The target is an acetyltransferase from Eubacteriales, possibly one domain of a longer protein; such enzymes transfer acetyl groups. The chosen site poses a mixed chemical problem. Arginines R21, R99, R100 and R105 offer positive charge, the backbone around N29, N30, N91, V92 and G102 offers hydrogen-bonding groups, and V28, V108, L134 and L138 form greasy patches between them. A binder must satisfy all three at once. Every structure and every effect on binding described here was computed, not measured, so whether any of these designs truly binds is unknown.

The target sequence: MSSITVRAALADDMQELLNIRREMLAIVNNVPESGISDEIMQRSEEYFRGGDQTTALAYCGERLAGCATICWLAVMPTYSHPSGKRAHIMNVYTRAEFRRMGAARKMVTFLLDEARRRGATSITLDATESGRPLYGALGFRGSEEHMELILN

The starting binder: MSRRRRELRREKIKELREIEREYERLLEEYEEAKESGDSELAPFLKEELEDLFDEYLVLASQIQELR

Predicted complex (target, then binder):
């Protein structure tokens, strides 16, 4: 059985990045891929091209198995986080035929290693409060200090 | 649209909580297998825990997409 390999996406991967994101969005929203708007795909391309981000691509042999994205955030330095470098993980997806091969974990680990090299001192990903044991596997800890206002 | 996405999100959060409960249960069994030196059960449970964690990571990201 082939193992999963992971690498960072490059400019030449743009079409693959967009194809797998459309695929994920269709699954998540329970619609056909043709139902994913051209606008969200155009904005996605702009973000992959010009956004401060790194996207991991997971392969089984030459077959694309999944993706995961880390968004780099520049914020005000604090005493606890003097670099002002933080990050957020999103866009984590594994194709169904490659599930249970460790792809998502390998991609997230790859991105966490990159965050460490860049000197990011805080990395977030969205999760429910009760996921603490799972977070511990990668060193994440739950937080109760965040408030969110949603502006439509 | 926004009501439909909230319903889909609610369903995925329910799935996520089921994964969390199963993970916690298997983690206890894994720690017991490790302490008893069960060289066949412990590696099997570790693999199951890793699979649940992979599913968790993907599902958490899907929940975020429905926000």
């Amino acid at each position: 059985m082939s193992s999963i390999t992971v690498r960072a996406a490059l400019a030449d991967d743009m079409q693959e990045l967009l194809n797998i994101r459309r695929e994920m969005l269709a699954i998540v929203n329970n619609v056909p891929e043709s139902g994913i708007s051209d606008e969200i795909m155009q904005r996605s391309e702009e973000y992959f091209r010009g956004g401060d981000q790194t996207t991991a691509l997971a392969y089984c042999g030459e077959r694309l198995a999944g993706c995961a994205t880390i968004c780099w955030l520049a914020v005000m330095p604090t005493y606890s986080h003097p670099s002002g470098k933080r990050a957020h993980i999103m866009n984590v997806y594994t194709r169904a035929e490659f599930r249970r091969m460790g792809a998502a974990r390998k991609m997230v680990t790859f991105l966490l290693d990159e965050a460490r090299r860049r000197g990011a001192t805080s990395i977030t990903l969205d999760a429910t409060e009760s996921g603490r044991p799972l977070y511990g596997a990668l060193g994440f800890r739950g937080s109760e200090e965040h408030m969110e206002l949603i502006l439509n | 649209m926004s009501r439909r996405r909230r319903e889909l999100r609610r369903e995925k959060i329910k799935e996520l909580r089921e994964i969390e409960r199963e993970y916690e249960r298997l983690l206890e069994e894994y720690e017991e297998a490790k302490e008893s030196g069960d060289s066949e059960l412990a590696p099997f449970l570790k693999e199951e825990l890793e699979d649940l964690f992979d599913e968790y990571l993907v599902l958490a990201s899907q929940i975020q997409e429905l926000r």

This 67-residue minibinder used two helices. On helix 1, R4 was modelled reaching the target's N29 and N30 backbone, and E20 bonded near S130 and G131. Helix 2 did more: E50, D51 and E55 paired with target arginines, F53 and L57 covered apolar surface, S61 bonded to the backbone of N91 and V92, and E65 paired with R21. Each step below altered the running best, and a variant was carried forward only if its predicted binding improved.

The first step made three mutations on helix 2: D51N, Q62F and Q64E. Together they were predicted to strengthen binding, and the variant became the running best. Q62 had touched only the target's V28, whereas F62 spread over M24, I27, V28 and Y93. E64 kept the hydrogen bond to H88 and gained contact with M90, though it sat near the like-charged D126. N51 still touched R100 but lost its salt bridge. The larger apolar surface of phenylalanine probably helped, but the three were not tested apart.

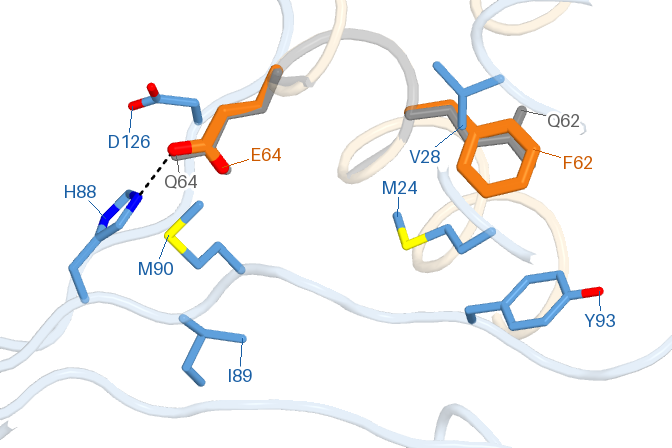
Q64E and Q62F beside target residues M24, V28, H88, M90, Y93 and D126, with the old side chains gray, the new ones orange and the target's residues blue. In every panel, a dashed line is a polar contact in that particular model; the text counts only contacts that most of the models share.

The next step combined Y23H on helix 1 with E48I and N51L on helix 2. Predicted binding was reduced, and the running best stood. H23 kept contact with the target's L134 but lost P133, and L51 still lay against R100. E48 had formed a salt bridge with R100; I48 touched nothing. An uncharged isoleucine cannot replace that pairing, which may explain part of the loss.

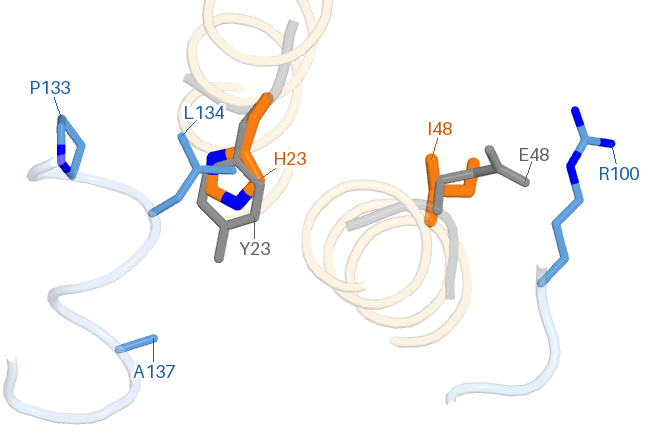
Y23H and E48I near target residues R100, P133, L134 and A137.

Four mutations came next: L27V on helix 1, and E48D, S61E and E65K on helix 2. The predicted effect was strongly negative, so the running best was kept. L27 had made no steady contact, but E48 had paired with the target's R100, S61 had bonded to the backbone of N91 and V92, and E65 had paired with R21 while touching M24. The model gave no trustworthy placement for the variant, so its new contacts cannot be read. One likely problem is that E65K set a positive charge opposite R21.

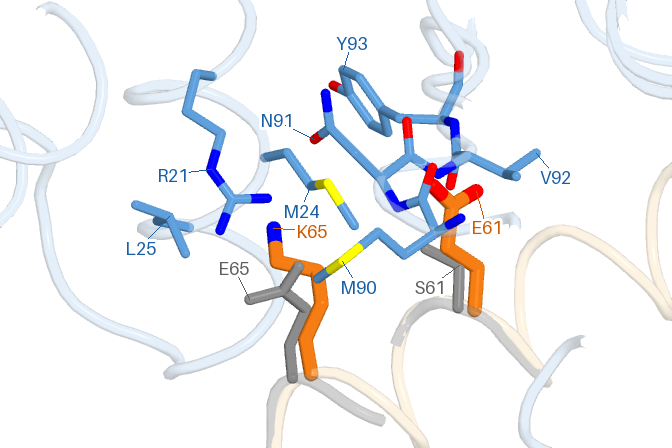
S61E and E65K, laid onto the earlier design's pose, near target residues R21, M24, N91, V92 and Y93.

E20R on helix 1 was then joined by L57H and L66M on helix 2. The set was computed to be highly unfavorable and was dropped. E20 had hydrogen-bonded to the target's T128 and S130, L57 had lain against A104, R105 and V108, and L66 had covered V28. Again the variant's pose was too uncertain to interpret. Histidine is more polar than leucine, a plausible handicap beside A104 and V108.

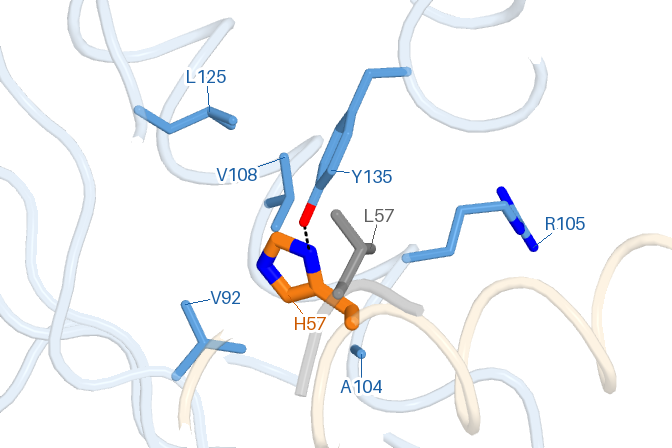
L57H near target residues A104, R105, V108, L125 and Y135.

The following step paired I13S on helix 1 with E48Q, D54S and E65D on helix 2. It was predicted to weaken binding greatly, and the running best remained. S13 lost the target's T128, and Q48 lost R100. D54 had bonded to the backbone of G102 and R105 and formed a salt bridge with R105; S54 kept only the R105 backbone bond, plus contact with G102 and A104. D65 still paired with R21 but no longer reached M24, and the unmutated R67 lost E148. Losing so many contacts together probably mattered more than any single change that can be named.

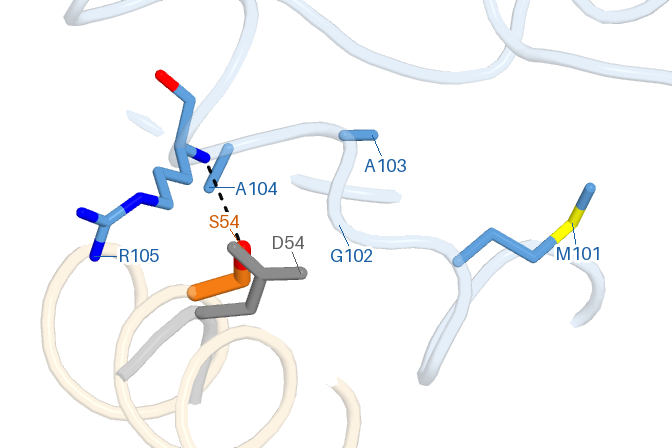
D54S near target residues M101, G102, A103, A104 and R105.

Y23W and E24A on helix 1 were tried with E50Y and F53L on helix 2. Predicted binding was essentially unchanged, so the running best was not replaced. W23 touched the target's P133 and L134 just as Y23 had, while A24 gave up P133. Y50 lost the salt bridge with R105 but kept its backbone hydrogen bond and contact there. L53 held R105, L134 and L138, losing only A137. The similar apolar cover from leucine may account for its being tolerated in this set.

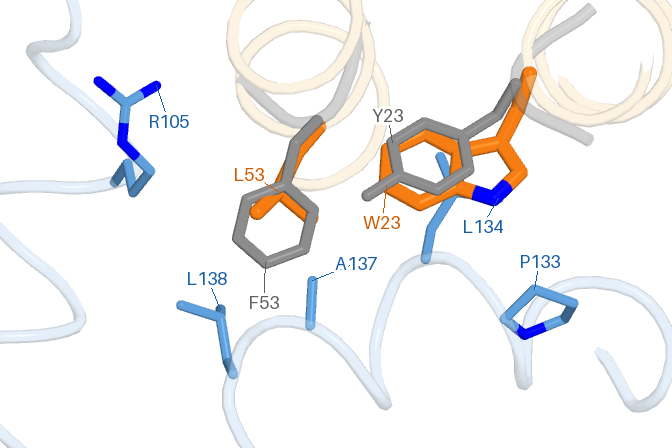
F53L and Y23W near target residues R105, P133, L134, A137 and L138.

Three helix 2 mutations followed: F53Y, S61T and E65Q. Their predicted effect was strongly negative, and the running best was retained. F53 had rested against the target's R105, L134, A137 and L138, S61 had bonded to the backbone of N91 and V92, and E65 had paired with R21. No reliable pose emerged to show what replaced these contacts. Tyrosine's added hydroxyl may suit the largely apolar surroundings of position 53 poorly, but the step does not isolate it.

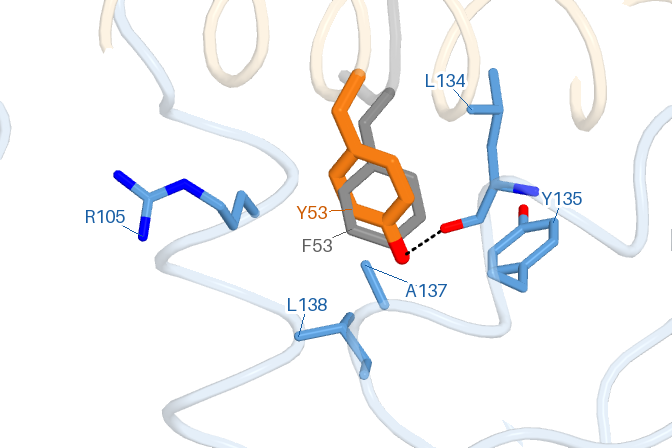
F53Y near target residues R105, L134, Y135, A137 and L138.

Helix 2 next received E48N, D54E, V58A and E65D. This combination was computed to be highly unfavorable and was not carried forward. In the running best, E48 paired with the target's R100, D54 bonded around G102 and R105, V58 touched Y93, and E65 paired with R21 and met M24. The variant could not be placed with confidence. Alanine is smaller than valine and so offers less to Y93, one possible contribution among four.

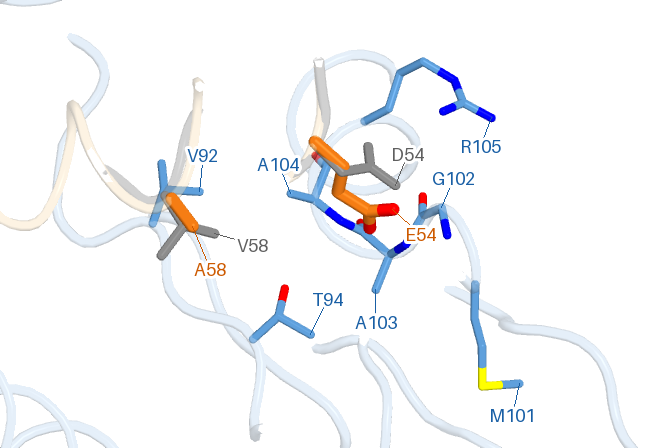
D54E and V58A, laid onto the earlier design's pose, near target residues V92, T94, G102, A104 and R105.

Another four-part step made L16S on helix 1 and E50H, D54N and Y56V on helix 2. Predicted binding was about the same, and the running best stayed in place. S16 only grazed the target's T128, and H50 lost its salt bridge and backbone bond to R105. N54, though uncharged, still bonded through its side chain to the backbone of A104 and R105. V56 kept L134 and Y135 but lost the hydrogen bond to Y135. Neighboring F53 and L57 gained contact with Y135, which may have offset the losses.

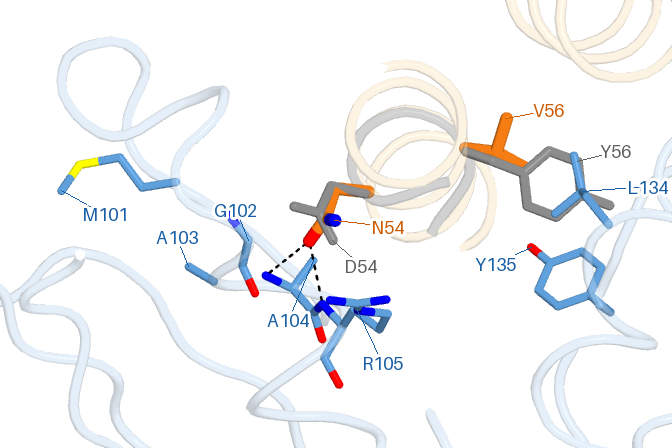
D54N and Y56V near target residues G102, A104, R105, L134 and Y135.

E24K on helix 1 was then combined with F62Q and L66K on helix 2. The mutations were predicted to weaken binding greatly, leaving the running best as it was. E24 had touched the target's P133, F62 had covered M24, I27, V28 and Y93, and L66 had met V28. The new arrangement was not modelled reliably. Glutamine and lysine are poor substitutes for apolar side chains on this surface, a likely reason for the drop.

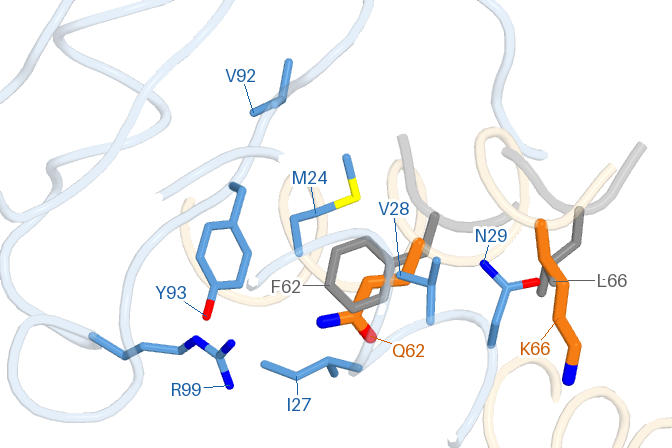
F62Q and L66K near target residues M24, I27, V28, N29 and Y93.

The next step took L8P and E20Q on helix 1 together with R67L at the C-terminal end. Predicted binding was sharply reduced, and the running best held. P8 lost the target's N29, and R4 lost its bonds to the N29 and N30 backbone. Q20 made only glancing contacts where E20 had hydrogen-bonded to T128 and S130. L67 gave up salt bridges with D126 and E148 for contact with N29. Proline commonly disrupts helices, which could explain the damage near R4.

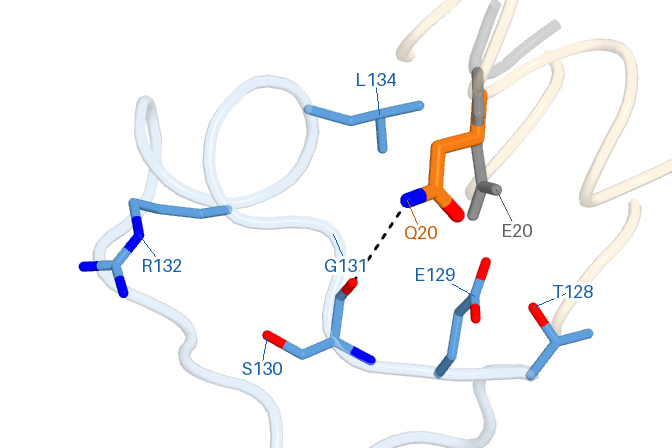
E20Q near target residues T128, E129, S130, G131 and L134.

R4L and Y23W on helix 1 were tested alongside L57F and V58M on helix 2. The predicted effect was negative, and the running best was kept. W23 again matched Y23's contacts. F57 moved away from the target's A104 and R105 toward L125, Y135 and L138, while M58 kept Y93 and added R99. D54 gained bonds to nearby target backbone. R4, however, had bonded to the backbone of N29 and N30, and leucine's side chain cannot hydrogen-bond, a probable part of the cost.

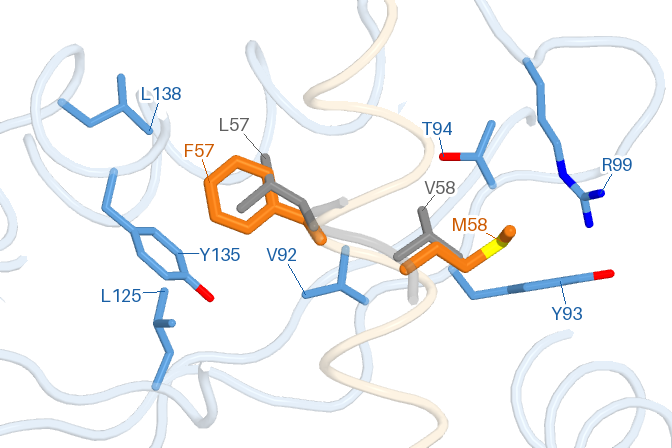
L57F and V58M near target residues Y93, R99, L125, Y135 and L138.

Helix 2 then took E47D, E50Y, Y56H and V58E. The set was computed to be favorable, and this variant became the running best. Position 47 touched nothing before or after. Y50 kept its backbone bond to R105 without the salt bridge, and H56 preserved Y56's contacts with the target's L134 and Y135, including the hydrogen bond. V58 had met only Y93; E58 touched V92, Y93, T94 and A104 and hydrogen-bonded to T94's side chain and backbone. Those new polar bonds, impossible for valine's side chain, probably contributed.

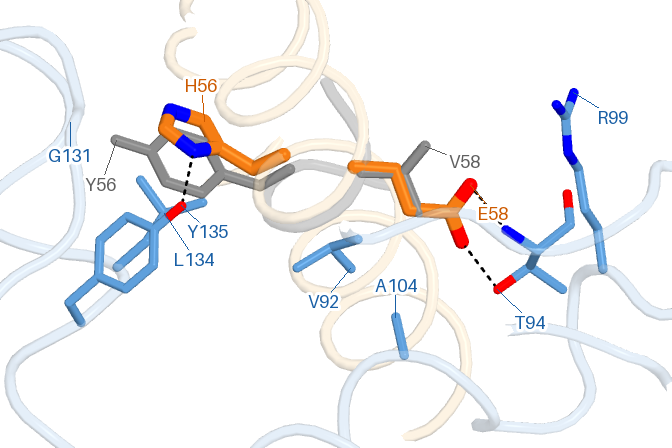
V58E and Y56H near target residues V92, T94, A104, L134 and Y135.

From this new running best, E20D on helix 1 was combined with E55D and A60M on helix 2. Predicted binding fell sharply, and the step was rejected. D20 lost the target's T128, S130 and G131 and paired with R132 instead. D55 gained a salt bridge with R99, and M60 settled against A127 and Y135, yet E58 lost V92 and its side-chain bond to T94. Aspartate's shorter reach may explain the loss of E20's bonds.

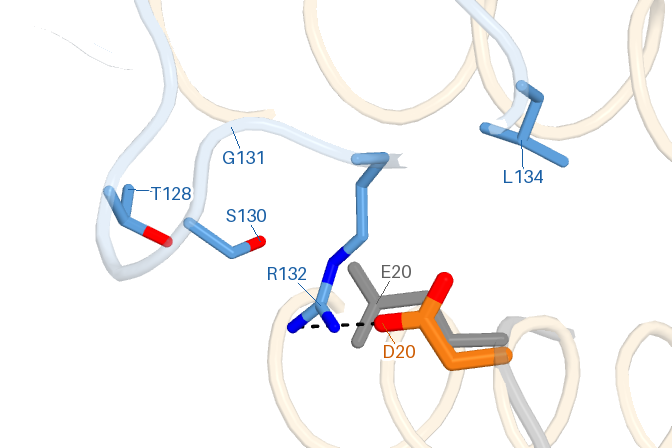
E20D near target residues T128, S130, G131, R132 and L134.

Helix 2 next carried D54E, E64D and E65Q. They were predicted to weaken binding greatly, and the running best was unchanged. E54 kept its bond to the backbone of the target's R105 but lost the salt bridge. D64 held H88 but lost M90. Q65 still hydrogen-bonded to R21 and touched M24, though without glutamate's charge it could form no salt bridge, a plausible share of the penalty. Y50 also lost its backbone bond to R105.

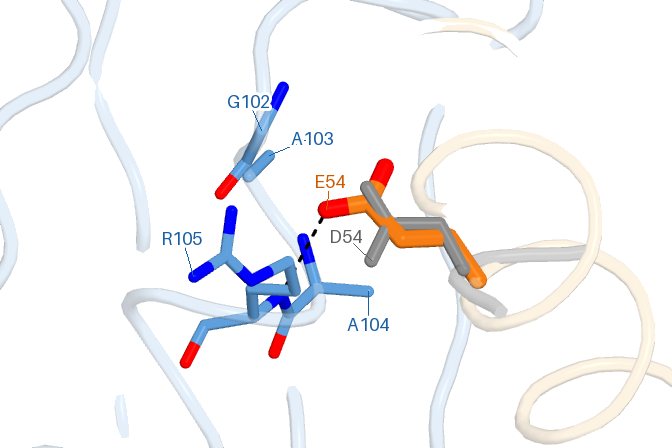
D54E near target residues G102, A103, A104 and R105.

L8F on helix 1 was then joined by E64D and E65L on helix 2. The predicted effect was strongly negative, and the running best again remained. F8 shifted from the target's N29 to N30. D64 lost both H88 and M90 while staying near the like-charged D126. L65 touched M24 and V28 but gave up the salt bridge with R21, and leaving that arginine unpaired may have been costly.

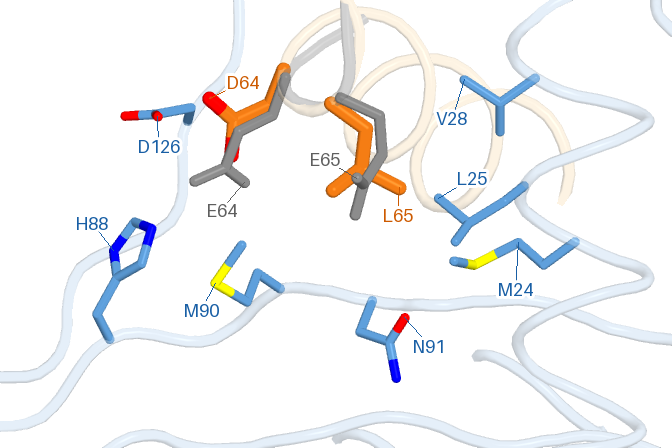
E64D and E65L near target residues M24, V28, H88, M90 and D126.

The overall best was therefore the variant carrying D51N, Q62F and Q64E together with E47D, E50Y, Y56H and V58E, with predicted binding improved over the starting design: MSRRRRELRREKIKELREIEREYERLLEEYEEAKESGDSELAPFLKDELYNLFDEHLELASFIEELR

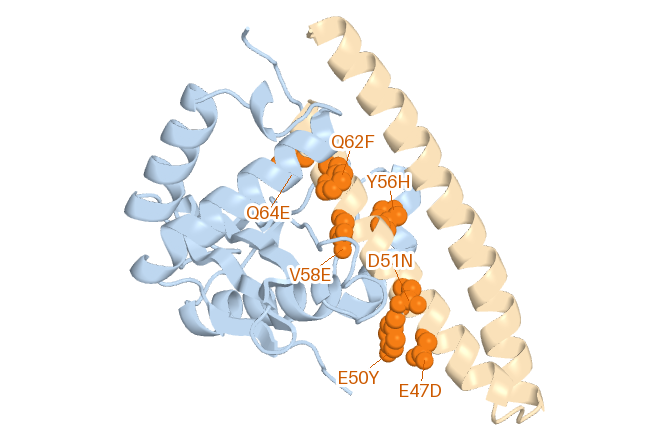
The whole final complex, with the target pale blue, the binder pale orange and the side chains that differ from the start shown as orange spheres.

The predictions favor a binder that matches charge, hydrogen bonds and apolar cover position by position. Position 65 appears to want glutamate, which both pairs with the target's R21 and touches M24: lysine, aspartate, glutamine and leucine all appeared in sharply weakened sets, though never alone. Glutamate also looks best at 20, facing S130 and G131, where arginine, glutamine and aspartate fared poorly in combination. At 48, an acidic residue facing R100 seems sensible, and glutamate is the safest choice.

Apolar bulk suits 57, 62 and 66, near V108, V28 and Y93; polar replacements there came only in sharply weakened sets. Position 53 accepted leucine in a neutral step, but tyrosine came in a poor one. Serine at 61 and arginine at 4 are worth keeping for their bonds to target backbone, as is glutamate at 58 for T94. Glutamate at 64 seems preferable to aspartate, despite D126 nearby. Positions 50 and 56 were more forgiving, and 54 tolerated asparagine but not, in the sets tried, serine or glutamate. What to avoid, then, is reversed charge beside the arginines, polar groups on the greasy patches, and shortened acids where reach matters. Because mutations always came in groups, these remain computed tendencies, not proven rules.